The binder covers a patch of phosphoglycolate phosphatase built from helices and loops, where a few hydrophobic side chains lie among acidic and polar groups.

Target sequence: MKYSTIIFDLDGTLLDTSEGIMVGASYTANKMGGPNLTLAQQKSFIGPSPFYSFIRECGYTESEAREAVEIYRNRYKKKGQFEAKHYDFIQELLVTLKEKEFKTAVATLKRDDLAKEILLNFELLTYFDSINGIDEMDTLSKADIILMCLKDLQQNDLSEVVLIGDSIHDAVGAENVGIDFIAVTYGYGFKSREEVINSTNVFIAENVKDIIKYLDL

Starting minibinder, 91 residues: MSEKMRRLIELFAELSERVGRRVPQFRDMGDYAELSAERGSPKSVRRALAVIREAIREYREIFGPSGRGLSEEDRRLLERVVRALEEVEAS

Backbone model:
Amino acid sequence: MKYSTIIFDLDGTLLDTSEGIMVGASYTANKMGGPNLTLAQQKSFIGPSPFYSFIRECGYTESEAREAVEIYRNRYKKKGQFEAKHYDFIQELLVTLKEKEFKTAVATLKRDDLAKEILLNFELLTYFDSINGIDEMDTLSKADIILMCLKDLQQNDLSEVVLIGDSIHDAVGAENVGIDFIAVTYGYGFKSREEVINSTNVFIAENVKDIIKYLDL
Amino acid sequence: MSEKMRRLIELFAELSERVGRRVPQFRDMGDYAELSAERGSPKSVRRALAVIREAIREYREIFGPSGRGLSEEDRRLLERVVRALEEVEAS
């Protein structure tokens, strides 16, 4: 099987964004006057919507959770997005893909503007031919975003496309679109090979070097 | 695929379509379950069940045990999906 197009998830695949999420959750809980979050509670914010995580972990009403999300996202714009780091070898992967003339894209459930900002700040923006996140009106699903990337890339042969991501939402989105999926276990969603076994995939990568080897780069 | 599993997938797809207007990611999960039902293999059924379990867990996290923010109709549909899942798993 020969791929010409690689679509990446952002959080948990390209960048470890856990610090910004955890510190942001802790900051927000404090600003709301509630009890401090334990480390385990802070970690539980990685993945789910912060709106629902505040309800679950802090017992907020819907109104309180909306206030919390506003505080959280204001901090994210100012600080949280910078509280992140590359995964080992991610730039080496992206440089090699560019040298070998792969088409590359980002399909993320992060807000489109925030996704472009964090990729710019971490010197990854220029590696990608297409970058799409959630719209302002919050109407797009993962599958919708993948299709937007394929349209931007003018890619009509789905057999040449693979999505790389860390969660069941990525696996589901890829299957619904009809493209192959490489699961990573170094991010937030899938934590082991066992957690991936019931998701459609062509390969399970435990680190970025496994991706490099699988793609014969 | 059993009749109980087919009913579960149909109910789940309906729930996910209705909730998907508010949370688009659940629309993807409903579409996936229907795609898996079309295939019908034991592996596809197992994958559909895994997605349905995860989605129900997420619905409960989002809406709480009482279904906060769901309409009466959507809450009743969620209860029907949960019962249908229990019936499949009891088989």

All structures and outcomes here come from computation, not experiment.

## Round 1

Binder Y32, on helix 2, packs against target V172 and E175 and hydrogen-bonds to N176 and T200. On helix 3, R47 meets target N198 and T200, and I62 meets Y52. What does Y32R/R47T/I62Y do to the complex's predicted strength?

Prediction: Weakens it greatly. No reliable pose emerges, and no single swap can be blamed.

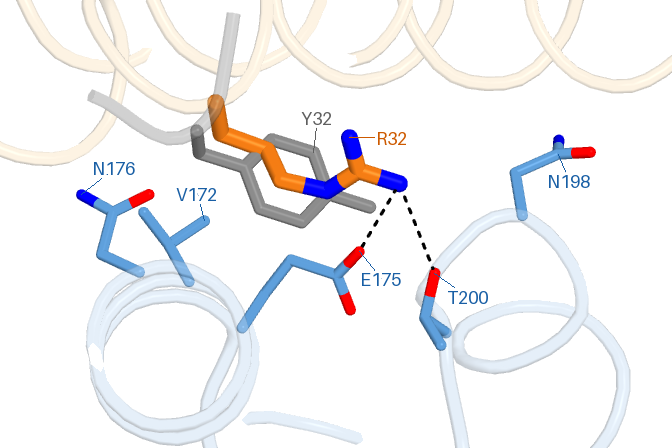
Y32R by target V172, E175 and T200, with the old side chain gray, the new orange and target residues blue. Dashes in these pictures mark polar contacts in a single prediction; the discussion ignores those that don't recur across predictions.

## Round 2

Binder P24, on helix 2, rests on the target loop T139–S141, while Y32 covers target V172. Can P24W/Y32Q be expected to benefit engagement?

Prediction: No, it is highly detrimental. The binder's placement becomes uncertain. Tryptophan may crowd the loop, or glutamine may lack the ring's packing surface.

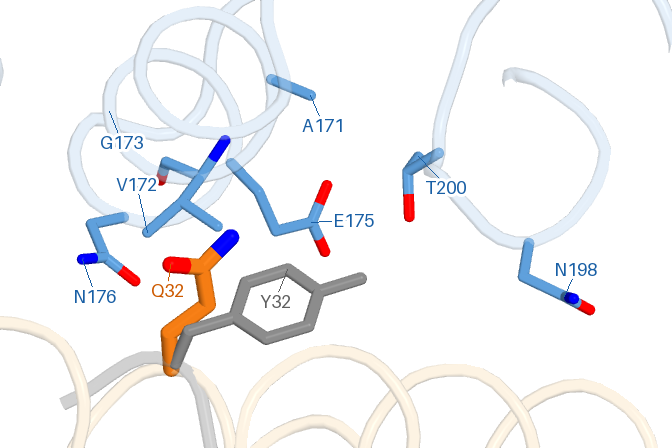
Y32Q, overlaid on the earlier pose, by target V172, E175 and T200.

## Round 3

On binder helix 2, R27 pairs with target D144, and D28 hydrogen-bonds to S141, N176 and the K142/A143 backbone. Helix 3's R46 grazes target N198. Is modelled binding worse or better with R27E/D28E/R46L?

Prediction: Far worse. No dependable complex forms, perhaps partly because E27 would repel target D144.

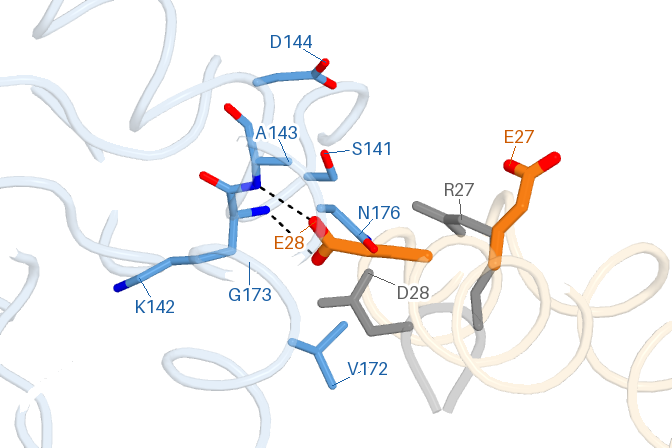
D28E and R27E by target S141, A143 and D144.

## Round 4

Binder P24 and D28 both meet target S141, and Y32 lies against V172. Is P24K/D28Y/Y32S a stronger predicted binder than the incumbent, still the starting design?

Prediction: No, much weaker. The pose is unresolved. Tyrosine may overfill aspartate's site, while serine may leave a gap.

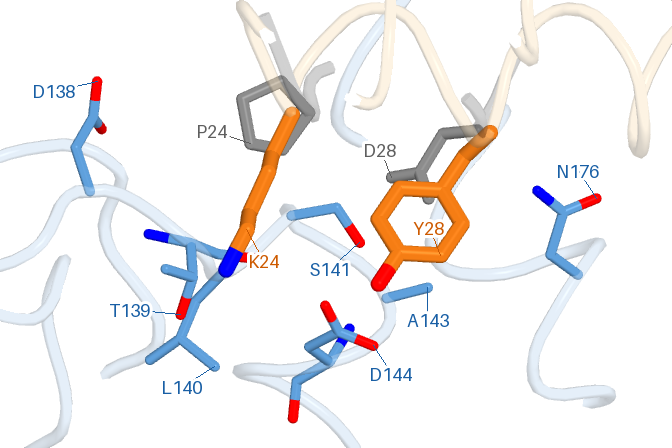
D28Y and P24K, overlaid on the earlier pose, by target T139, S141 and A143.

## Round 5

Binder D28 hydrogen-bonds to target S141, and Y32 and R47 to T200. What does D28T/Y32F/R47E do to the complex's computed strength?

Prediction: Weakens it sharply. Although the aromatic ring remains, no trustworthy pose does. Lost side-chain hydrogen bonds are a plausible cause.

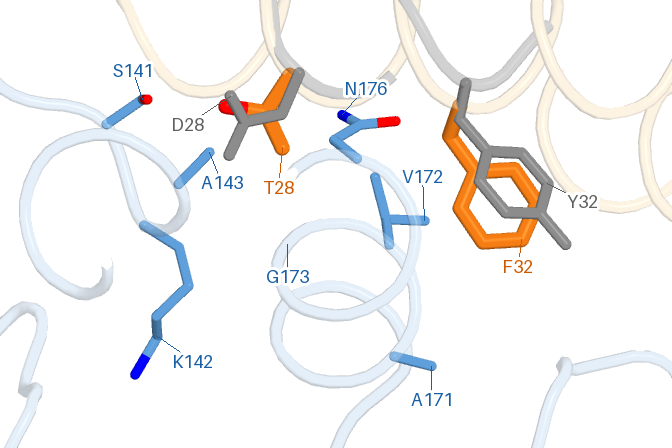
D28T and Y32F, overlaid on the earlier pose, by target S141, V172 and N176.

## Round 6

Binder D28 meets target S141 and the K142/A143 backbone, where a helix begins. Can D28F alone be expected to benefit engagement?

Prediction: No, it is severely detrimental. The binder can no longer be placed reliably. Aspartate probably caps the target helix by accepting hydrogen bonds from its exposed amides, which phenylalanine cannot do.

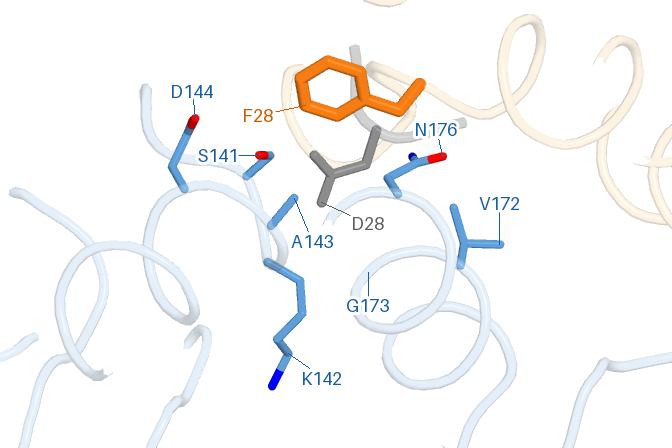
D28F by target S141, K142 and A143.

## Round 7

Binder V19, on helix 1, has no lasting target contact, while L35, on helix 2, leans on target E175. Is predicted binding worse or better with V19M/L35R?

Prediction: Better, and this variant becomes the incumbent. R35 hydrogen-bonds to E175's backbone, while M19 stays unengaged. A hydrogen-bond donor may suit this polar edge better than leucine, though neither swap is tested alone.

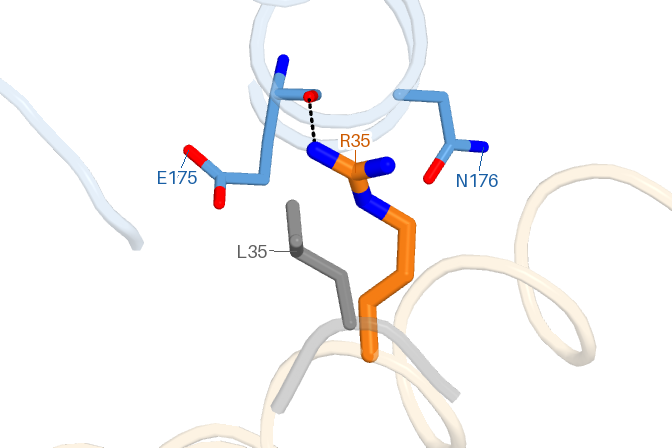
L35R by target E175 and N176.

## Round 8

Binder S36, on helix 2, makes no consistent contact with the target. Is the S36Q variant a stronger modelled binder than the incumbent?

Prediction: Yes, stronger, and the swap is kept. Q36 brushes target E175 and T200, and binder Q25 gains a hydrogen bond to the target's K142 backbone. Longer reach may help, though such light contacts explain little.

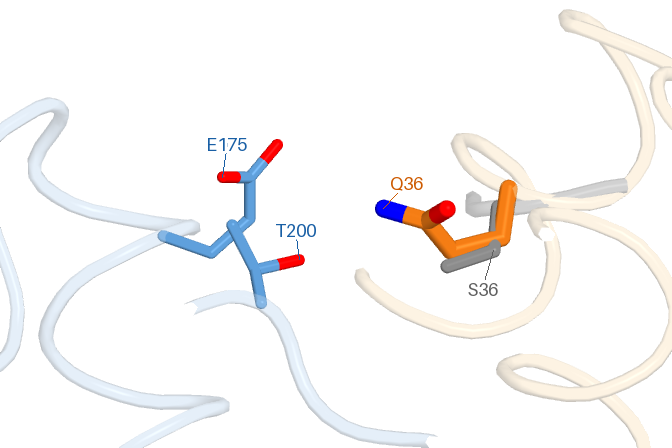
S36Q by target E175 and T200.

## Round 9

Binder R39, on helix 2, forms a salt bridge with target E175. What does R39V do to the complex's predicted strength?

Prediction: Nothing notable, so R39 stays. Valine loses the contact, suggesting that the bridge adds little, as is common when water competes for charges.

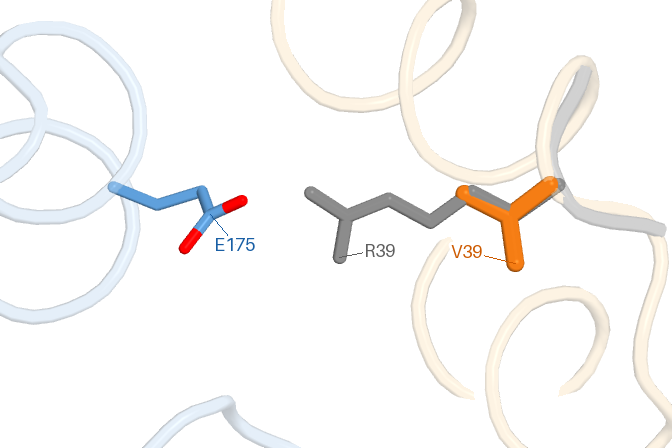
R39V by target E175.

## Round 10

Binder D31 (helix 2) skims target N176, E54 (helix 3) rests against I168, and R76 (helix 4) has no regular target partner. Can D31V/E54Q/R76A be expected to benefit engagement?

Prediction: Yes, it is beneficial, and all three carry forward. V31 packs against N176, Q54 stays on I168, and binder R35's hydrogen bond with N176 shifts to that residue's backbone. Closer packing or fewer carboxylates near an acidic surface may help, but the credit cannot be divided.

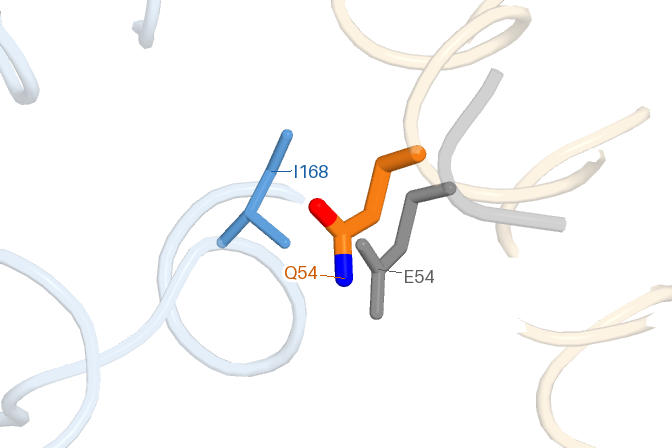
E54Q by target I168.

## Round 11

Binder M29, on helix 2, lies against target H169, and R60, on helix 3, grazes Y52. Is computed binding worse or better with M29Y/R60M?

Prediction: Worse. Y29 hydrogen-bonds to H169 and reaches target V172, while M60 disengages. Binder R27 and R35 gain polar contacts, but R35 loses the target's N176 backbone. Despite the added contacts, a rigid ring may fit less well than flexible methionine.

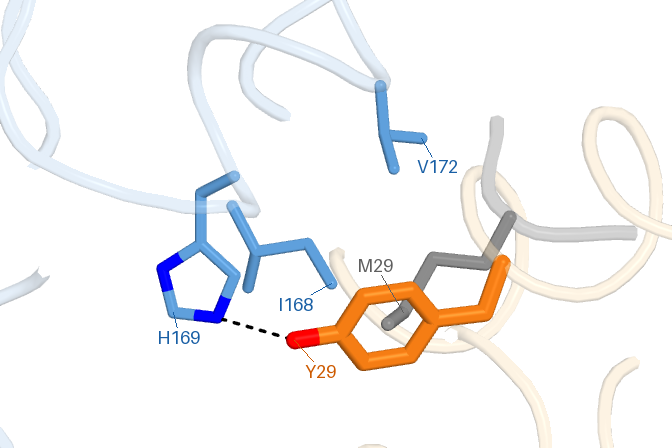
M29Y by target I168, H169 and V172.

## Round 12

Binder Q25, on helix 2, touches target L109, and the backbone of F63, on helix 3, hydrogen-bonds to Y52. Is Q25M/F63Y a stronger predicted binder than the incumbent?

Prediction: No, far weaker. M25 meets target H169 instead, and Y63 loses Y52. Binder I62 picks up target I55, while V51 leaves I168, suggesting an unfavorable shift of helix 3.

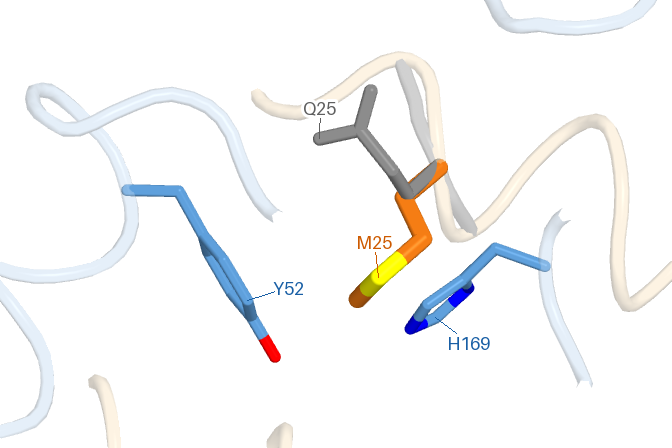
Q25M by target Y52 and H169, with the old binder overlaid on the new pose.

## Round 13

Binder P24 covers target T139–S141, and D28 hydrogen-bonds to S141, A143 and N176. What does P24A/D28E do to the complex's modelled strength?

Prediction: Weakens it. E28 keeps those bonds, and A24 gains a backbone bond to target D138 but leaves S141. Binder V31 loses its packing against N176. Glutamate's extra length or the loss of proline's rigidity may unsettle helix 2.

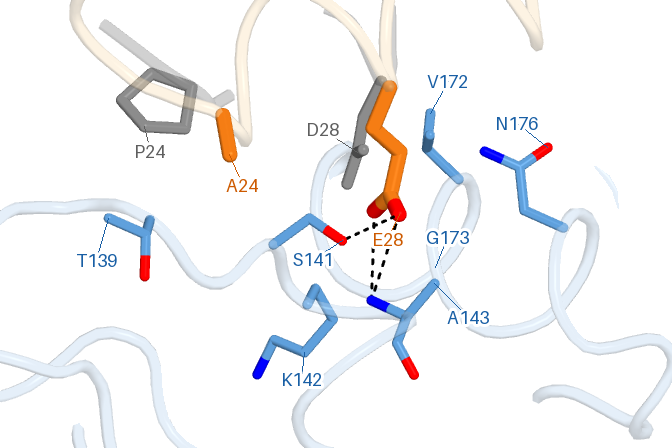
D28E and P24A by target T139, S141 and A143.

## Round 14

Binder D28 bonds to target S141 and A143, helix 3's A50 brushes I168 and N198, and loop residue G64 bonds through its backbone to target Y52. Can D28E/A50L/G64A be expected to benefit engagement?

Prediction: No, it is strongly detrimental. E28 retains its bonds and L50 packs against target I168, E195 and N198, but A64 loses Y52. The loop may need glycine's flexibility, or the larger side chains may disturb the fit.

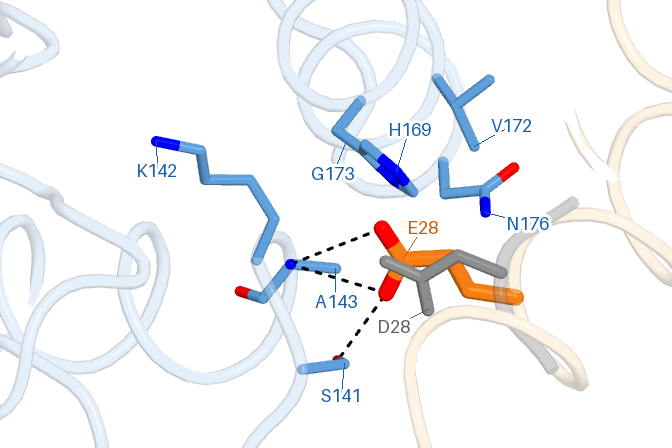
D28E by target S141, A143 and V172.

## Round 15

Binder R60, on helix 3, only just reaches target Y52. Is predicted binding worse or better with R60M alone?

Prediction: Neither; essentially unchanged, so R60 stays. M60 gives up an apparently dispensable contact, which points to M29Y as the likely cost in round 11.

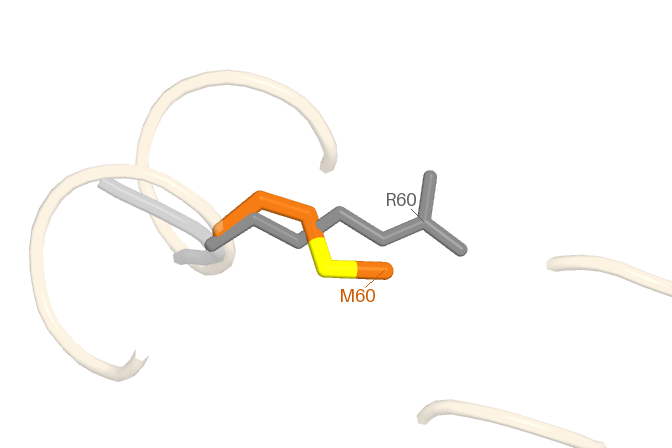
R60M, with the old binder overlaid on the new pose and no target residue near enough to draw.

## What the target wants

The best design comes from round 10 and carries V19M/D31V/L35R/S36Q/E54Q/R76A. It is predicted to bind far better than the start, with a confidently modelled interface.

Final sequence: MSEKMRRLIELFAELSERMGRRVPQFRDMGVYAERQAERGSPKSVRRALAVIRQAIREYREIFGPSGRGLSEEDRALLERVVRALEEVEAS

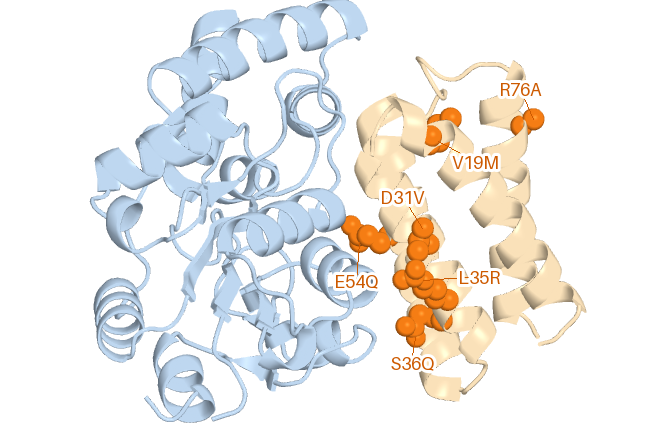
The final complex, with the target pale blue, the binder pale orange and changed side chains as orange spheres.

The predictions favor an interface carried by binder helix 2. The clearest preference is for a short hydrogen-bond acceptor, D28, at target S141 and A143. Every variant replacing it fares worse, though only phenylalanine is tested alone. Around it, they favor compact P24 on the target loop, flexible M29 on H169, and Y32 across V172 and T200, although these positions change only alongside others.

Along the target's E175/N176 edge, the predictions favor polar Q36 and, within combined swaps, small hydrophobic V31 and the long donor R35. Binder V51 and Q54 cover target I168, and the F63/G64 backbone holds Y52. The binder's charges at 39 and 60 appear optional.

The predictions argue against bulky rings at binder 28 and probably 29, and against combinations that buy new contacts while giving up the backbone bonds to target Y52.